Target: addiction module toxin RelE, from Candidatus Taylorbacteria (possibly one domain of it): MEYKIVPTKTFERTLKKLDRAVAKRALAKINKLRNNTGEIIRLHFTPKGLEGLYKYKIGEWRVLLWLDESKKEITLYRVGHRKEIYRNL
Starting binder, a nanobody, with residues numbered sequentially along the chain: QVQLVETGGGLVQAGGSLRLSCAASGRTFFILTMAWFRQAPGTEREFVALIDFDDNIYYADSVKGRFVISRDNDKNMAYLQMNSLKSEDTAIYYCGAVFVPITGDPSSPSAYRYWGQGTQVTVSS

Predicted complex (target, then binder):
Amino acid sequence: MEYKIVPTKTFERTLKKLDRAVAKRALAKINKLRNNTGEIIRLHFTPKGLEGLYKYKIGEWRVLLWLDESKKEITLYRVGHRKEIYRNL
Amino acid sequence: QVQLVETGGGLVQAGGSLRLSCAASGRTFFILTMAWFRQAPGTEREFVALIDFDDNIYYADSVKGRFVISRDNDKNMAYLQMNSLKSEDTAIYYCGAVFVPITGDPSSPSAYRYWGQGTQVTVSS
């Protein structure tokens, strides 16, 4: 009953911008989502084309993702600081 | 995208040693889980060894004690030191990589997103 975790190219680009310690912490926390999606929160609105995004909080950092319950897949879209993550959505 | 290129394969006599290298593109190498798999003709890809981003290491039982996986984050390289080689080790060796294992079993090929083209290891008796 665990989820597959699939990063997008956008997620990889935003991950590359993080300090090493933050990137490692983010990936460790993301890995836990495969077995527990109870801490993700649906975004109230998103731009056209980005419908259905959730956020996952990691300290001051956020991961934006899609959750597909039927395919048991999590698609990672972005990672970044909470003050920056919603820019240019 | 992560591009992987294996080198170091070749012909070696049984009991010998060989060191495989996997060069990875990009500056995020240090957060990748890196793995070696192998495939002999007519078989499925078989897990050999992995090293995750926290440097936890796991080996297949068939190679434990003979093979040593390592990584060099400054050079974006993963290595597989193969000692006490046997004819049964003859295979194409593949380097695999992923940021977060796609499935919960990192000894499965389906957990890995990026693959090299492979390097042949042939162990003669």

All structures here are modelled, and every change in binding reflects how a structure prediction model scores that variant's interface, not a laboratory measurement.

### Variant 1: F30Y and F53N

The starting design is the first parent. F30Y in CDR1 and F53N in CDR2 together make a poorer predicted binder. In the parent, Phe30 packs against the target's Arg20, and Phe53 lies against the target's Lys24 and Ala28. The variant has no reliably placed interface, so its new contacts cannot be read. Exchanging two nonpolar rings for more polar groups may cost too much contact here, but the pair does not show which mutation matters. The parent stays.

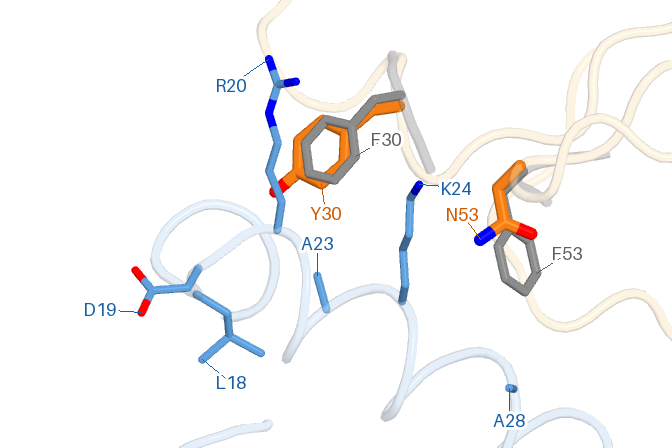
F30Y and F53N laid onto the parent's pose, with the old side chains gray, the new ones orange and the target's residues, including Arg20, Lys24 and Ala28, blue. In every panel, a dashed line is a polar contact in that particular model; the description keeps to bonds found in a majority of the models.

### Variant 2: T28Q

This variant carries one CDR1 mutation, T28Q, and it ranks worse in the prediction. Thr28 packs on the target's Lys16 in the parent; with Gln28, the model no longer settles on a dependable pose. Both side chains are polar and uncharged, so charge is an unlikely cause. The greater length of glutamine may suit this spot less well. The starting design remains the parent.

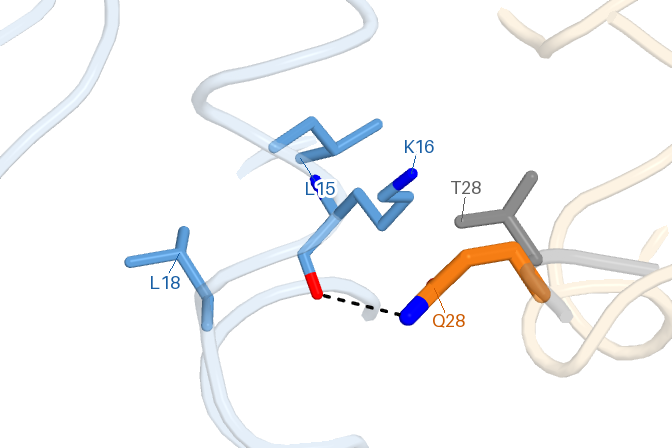
T28Q beside the target's Leu15, Lys16 and Leu18.

### Variant 3: I31V, F99V and T103I

One CDR1 mutation, I31V, joins two in CDR3, F99V and T103I. The combination is predicted to be harmful. In the parent, Ile31 packs among the target's Leu15, Ala23 and Leu27, while Phe99 covers Glu12 and Leu15. Thr103 makes only slight contact with Glu2 and Arg34. None of the replacements can be placed with confidence. Two of the three mutations shrink nonpolar side chains, which probably weakens the packing, though the separate effects stay unknown. The parent is unchanged.

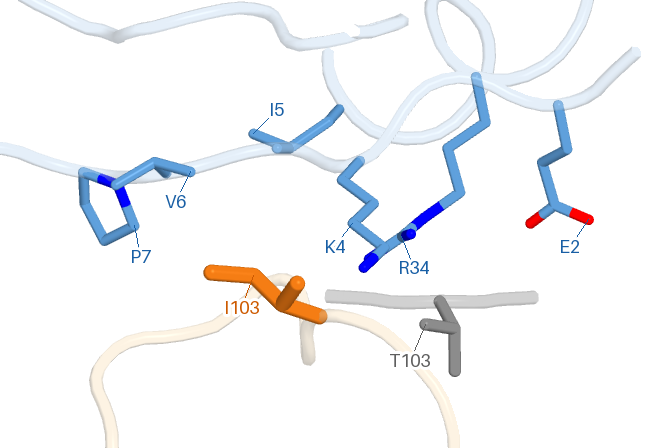
T103I near the target's Glu2, Ile5, Pro7 and Arg34.

### Variant 4: T28N, I31L and F53N

Here T28N and I31L in CDR1 are combined with F53N in CDR2. This is a better predicted binder, so all three mutations carry forward into a new parent.

Asn28 keeps the packing on the target's Lys16. Leu31 still sits among Leu15, Ala23 and Leu27, and now also reaches Lys24. At position 53, the ring's packing on Lys24 and Ala28 gives way to a hydrogen bond from the binder's backbone to Lys24. Elsewhere, the binder's Phe99 gains contact with Leu27. Leucine is as nonpolar as isoleucine, which plausibly preserves the greasy contact, but the gain belongs to the set and not to any one member.

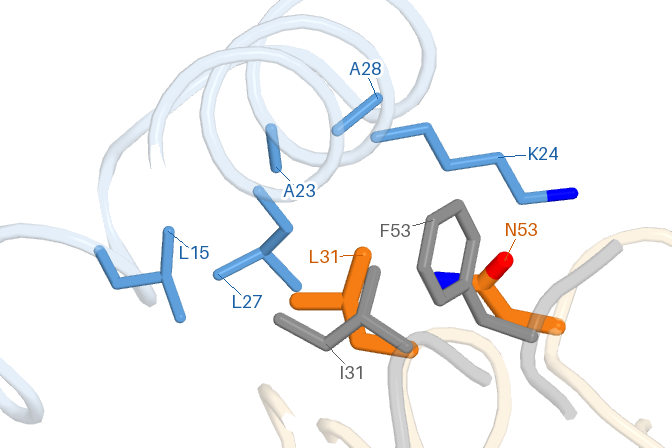
I31L and F53N against the target's Leu15, Ala23, Lys24, Leu27 and Ala28.

### Variant 5: F30Y and G104S

F30Y returns, this time with G104S in CDR3. The variant ranks better than its parent, and both mutations are kept.

Tyr30 packs on the target's Arg20 and Lys24, just as Phe30 did. Gly104 had only grazed Arg34, whereas Ser104 packs on Glu2. Nearby CDR3 contacts rearrange: Phe99 trades Leu27 for Lys16, Val100 trades Asn31 for Pro7, and Pro101 gains Asn31. Leu31 gives up Lys24. Serine supplies a side chain where glycine has none, which may help, but the two mutations are not separated. F30Y also appeared in the poorer first variant, so its effect may depend on its partners.

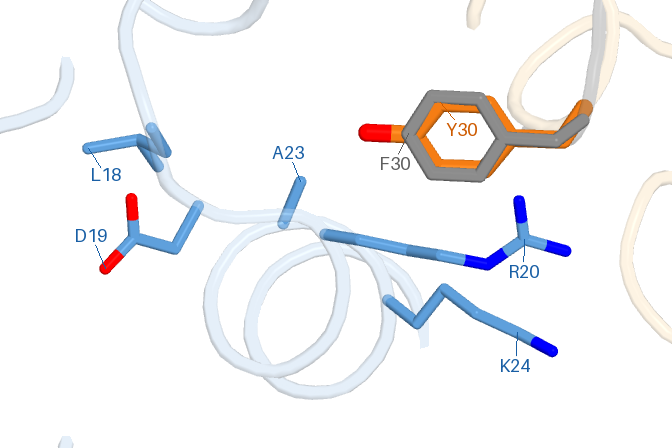
F30Y beside the target's Arg20, Ala23 and Lys24.

### Variant 6: Y30F and T103S

Y30F reverses the earlier change in CDR1, and T103S trims a CDR3 side chain. Together they make a poorer predicted binder. Phe30 holds the same packing on the target's Arg20 and Lys24 as Tyr30. Thr103 packs on Arg34 in the parent, while Ser103 offers a backbone hydrogen bond to it instead. Leu31 even regains Lys24. These contacts do not account for the loss; the missing tyrosine hydroxyl or the missing threonine methyl could contribute. The parent keeps Tyr30 and Thr103.

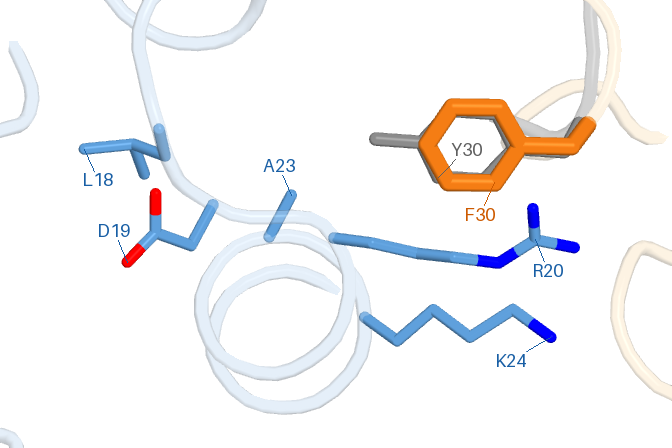
Y30F beside the target's Arg20, Ala23 and Lys24.

### Variant 7: S104K

A single CDR3 mutation, S104K, is predicted to be helpful, and Lys104 enters the parent. Ser104 packs on the target's Glu2; Lys104 does so too and adds contact with Lys4. A positive charge beside the acidic Glu2 is a likely source of the gain, even with the basic Lys4 close by. Since nothing else changes, the improvement can be assigned to this mutation.

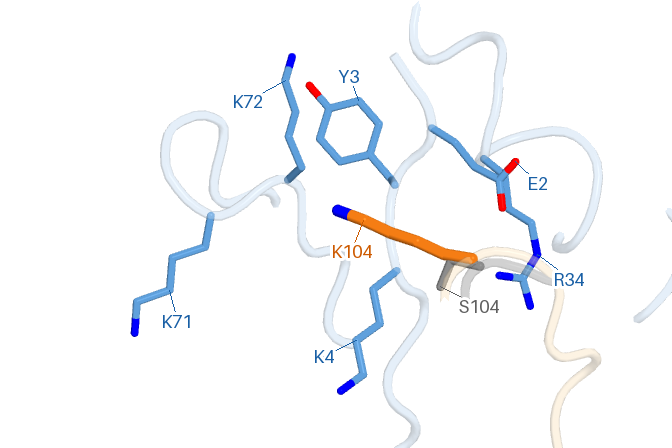
S104K near the target's Glu2, Lys4 and Arg34.

### Variant 8: F99V

F99V, again in CDR3, is tested alone. It ranks far worse. Phe99 packs on the target's Glu12, Leu15 and Lys16, and with Val99 the model finds no trustworthy arrangement. Valine is nonpolar too, so the likely problem is the loss of size and of the aromatic ring. Phe99 stays in the parent.

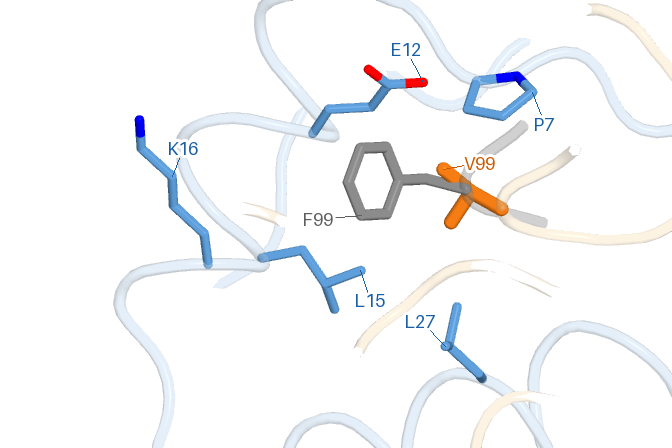
F99V facing the target's Glu12, Leu15, Lys16 and Leu27.

### Variant 9: N28Q, L31V and F99Y

N28Q and L31V alter CDR1, while F99Y alters CDR3. The variant is a far poorer predicted binder. In the parent, Asn28 packs on the target's Lys16, Leu31 on Leu15, Ala23 and Leu27, and Phe99 on Glu12, Leu15 and Lys16. All three positions lose a confident placement. The shorter Val31 may fill its nonpolar surroundings less fully, but the combination cannot say how much Tyr99 or Gln28 contributes. The parent is retained.

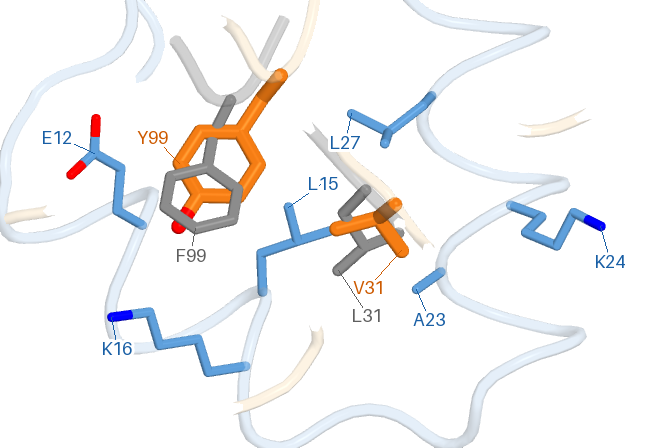
L31V and F99Y among the target's Glu12, Leu15, Lys16, Ala23 and Leu27.

### Variant 10: N28P, V100P and K104G

This variant places proline at 28 in CDR1 and at 100 in CDR3, and returns position 104 to glycine. It is predicted to be strongly harmful. The parent's Asn28 packs on the target's Lys16, Val100 on Ile5 and Pro7, and Lys104 on Glu2 and Lys4; none of these contacts can be confidently assigned in the variant. Proline restricts the backbone, which may disturb both loops, and K104G also removes a charged side chain. The three effects are not separated, and the parent stands.

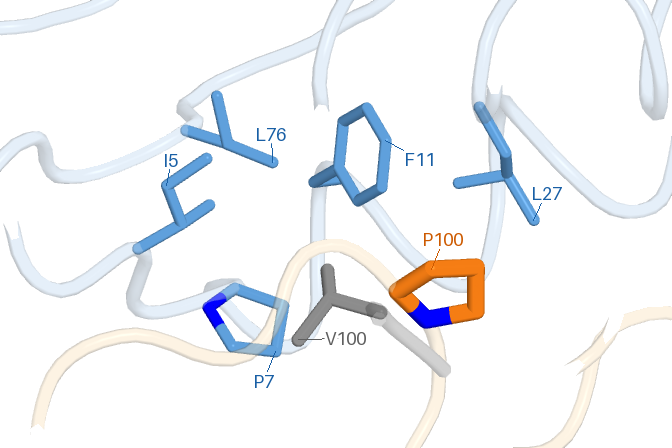
V100P laid onto the parent's pose, near the target's Ile5, Pro7 and Leu27.

### Variant 11: N28G, T103N and K104I

N28G in CDR1 is joined by T103N and K104I in CDR3. The result ranks far worse than the parent.

Gly28 only grazes the target's Lys16, on which Asn28 packed. Thr103 had both packed on Arg34 and hydrogen-bonded to it; Asn103 has just light contact with Lys4, Ile5 and Arg34. Ile104 still packs on Glu2 but loses Lys4. Leu31 gains Lys24, while Val98 loses Pro7 and Pro101 loses Asn31. Replacing the charged lysine beside Glu2 with a nonpolar side chain is one plausible cost among several. None of the mutations is kept.

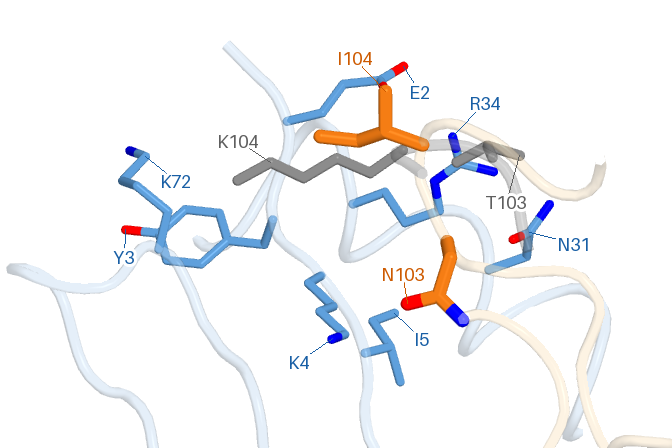
T103N and K104I near the target's Glu2, Lys4, Ile5 and Arg34.

### Variant 12: P106E

P106E is a lone CDR3 mutation, and it gives a better predicted binder. Glu106 becomes part of the parent. Pro106 had no steady contact with the target, but Glu106 packs on Lys4 and forms a salt bridge with Arg34. The binder's Ser110 also gains a hydrogen bond to Lys4. There are costs: Lys104 no longer packs on Glu2, and the binder's Asp105 now lies near Glu2, a like charge. The attraction between Glu106 and the target's basic residues probably outweighs them.

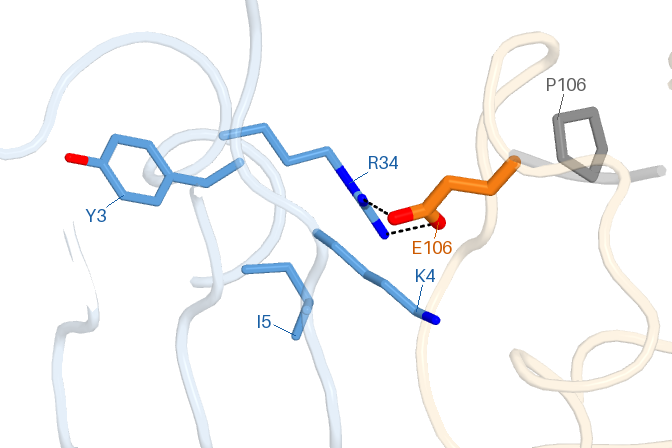
P106E beside the target's Lys4, Ile5 and Arg34.

### Variant 13: Y30S, T103P and D105G

Y30S changes CDR1, while T103P and D105G change CDR3. Together they rank worse. Ser30 merely brushes the target's Arg20 and Lys24, where Tyr30 packed. Pro103 packs on Glu2 and Arg34 but lacks the hydrogen bond Thr103 made to Glu2. D105G does remove the like charge near Glu2, yet Glu106 loses both Lys4 and its salt bridge with Arg34, and Val100 loses Ile5. Losing that charge pairing is a likely part of the cost, though no single mutation can be blamed. The parent is unchanged.

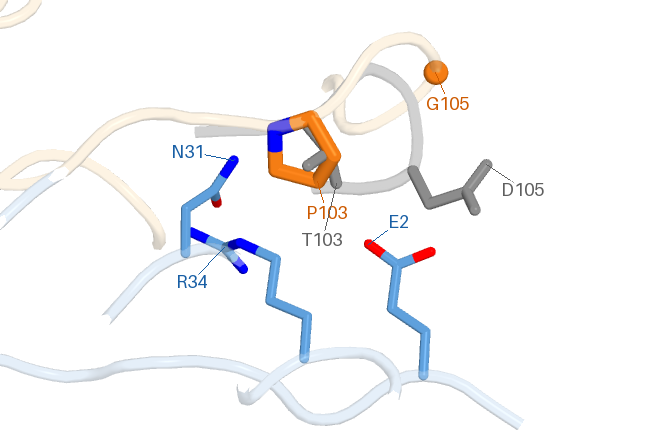
T103P and D105G near the target's Glu2, Asn31 and Arg34.

### Variant 14: F99R

F99R, on its own in CDR3, is a far poorer predicted binder. Phe99 packs on the target's Glu12, Leu15 and Lys16; Arg99 has no dependable placement. Arginine is large, so size alone does not seem to satisfy this position. A charged group probably suits Leu15 poorly and would be repelled by Lys16, despite the nearby Glu12. Phe99 remains.

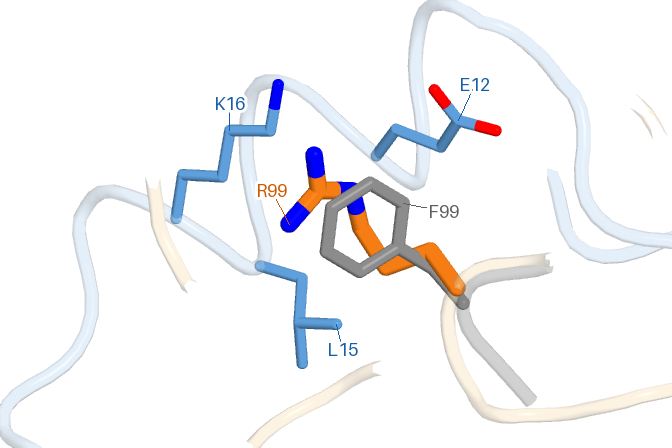
F99R laid onto the parent's pose, facing the target's Glu12, Leu15 and Lys16.

### Variant 15: N53I

With N53I, the only mutation here, CDR2 regains a nonpolar side chain. The variant ranks far worse. Asn53 has only light contact with the target's Leu27, whereas Ile53 packs on Lys24 and gains a backbone hydrogen bond to it. The listed contacts thus improve while the prediction falls, so they do not explain the result. The parent keeps Asn53.

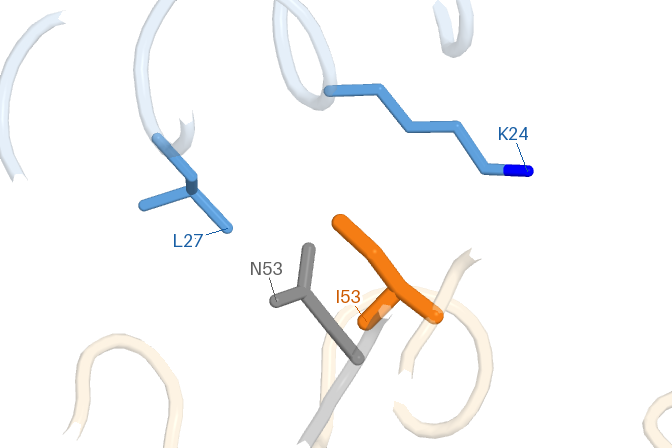
N53I near the target's Lys24 and Leu27.

### Variant 16: Y30N and E106L

Y30N in CDR1 is paired with E106L in CDR3, and the pair is predicted to be strongly harmful. Asn30 still packs on the target's Arg20 but loses Lys24. Leu106 has no steady contact, so the packing on Lys4 and the salt bridge with Arg34 disappear. The whole pose shifts: the binder's Asp54 gains a salt bridge with Lys24, and Phe99 and Val100 move onto Leu27, but Phe99 loses Lys16, and Val98 and Val100 lose Pro7. Uncharged leucine cannot replace the glutamate's charge pairing, a probable part of the loss. The parent is retained.

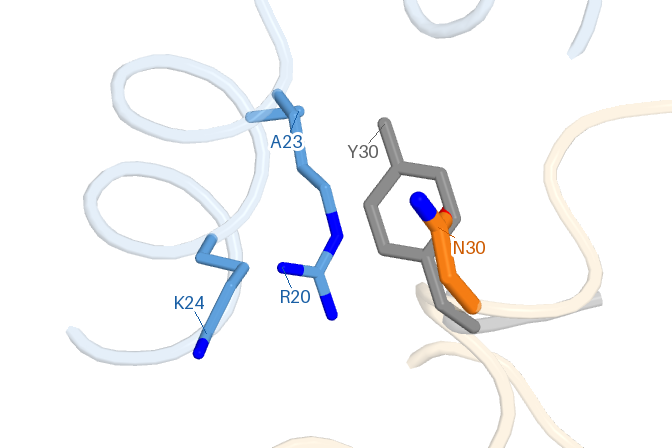
Y30N beside the target's Arg20, Ala23 and Lys24.

### The final design

The best design is the P106E variant, which carries T28N, F30Y, I31L, F53N, G104K and P106E relative to the start. It is a far better predicted binder than the starting design, and its modelled interface is confident.

Final binder: QVQLVETGGGLVQAGGSLRLSCAASGRNFYLLTMAWFRQAPGTEREFVALIDNDDNIYYADSVKGRFVISRDNDKNMAYLQMNSLKSEDTAIYYCGAVFVPITKDESSPSAYRYWGQGTQVTVSS

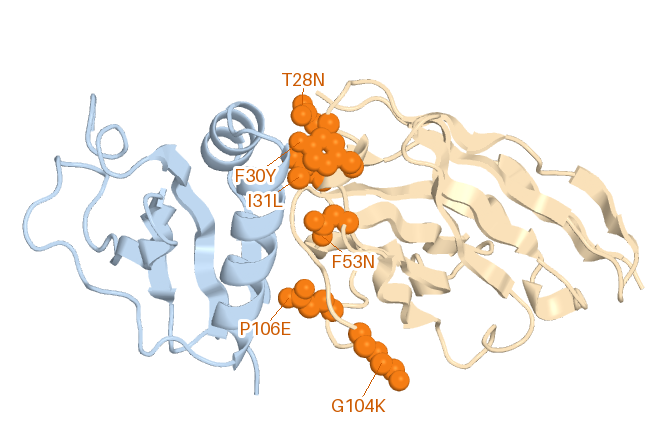
The whole final complex, with the target pale blue, the binder pale orange and the side chains changed from the start shown as orange spheres.

### What this target wants from a binder

The predictions favor a nonpolar core flanked by matched charges. Phe99 is the clearest requirement: against the target's Glu12, Leu15 and Lys16, both valine and arginine fail badly on their own. Tyrosine was tried there only in company, so it remains an open question. Position 31 favors leucine among Leu15, Ala23 and Leu27; valine appears only in poorer combinations.

At the edge of CDR3, the target's Lys4 and Arg34 favor an acid, and Glu106 helps by itself. Lysine at 104 is likewise favored over serine in a direct test, plausibly because Glu2 is near. An acid facing Glu2, as Asp105 does, looks undesirable, but its removal was never tested alone.

Other positions call for more caution. Tyr30 suits Arg20 and Lys24 in the final design, yet all its replacements were tested alongside other mutations. Asn28 packs on Lys16; glutamine was poorer when it alone replaced the original threonine, while glycine and proline failed only in combinations. Thr103 is best left alone, since every combination that changed it ranked worse. Asn53 is clearly favored over isoleucine, for reasons the contacts do not reveal.

The binder's Arg113 and Tyr114 also engage Glu12, through a salt bridge and a hydrogen bond respectively. Neither was varied, so keeping them is prudent rather than proven.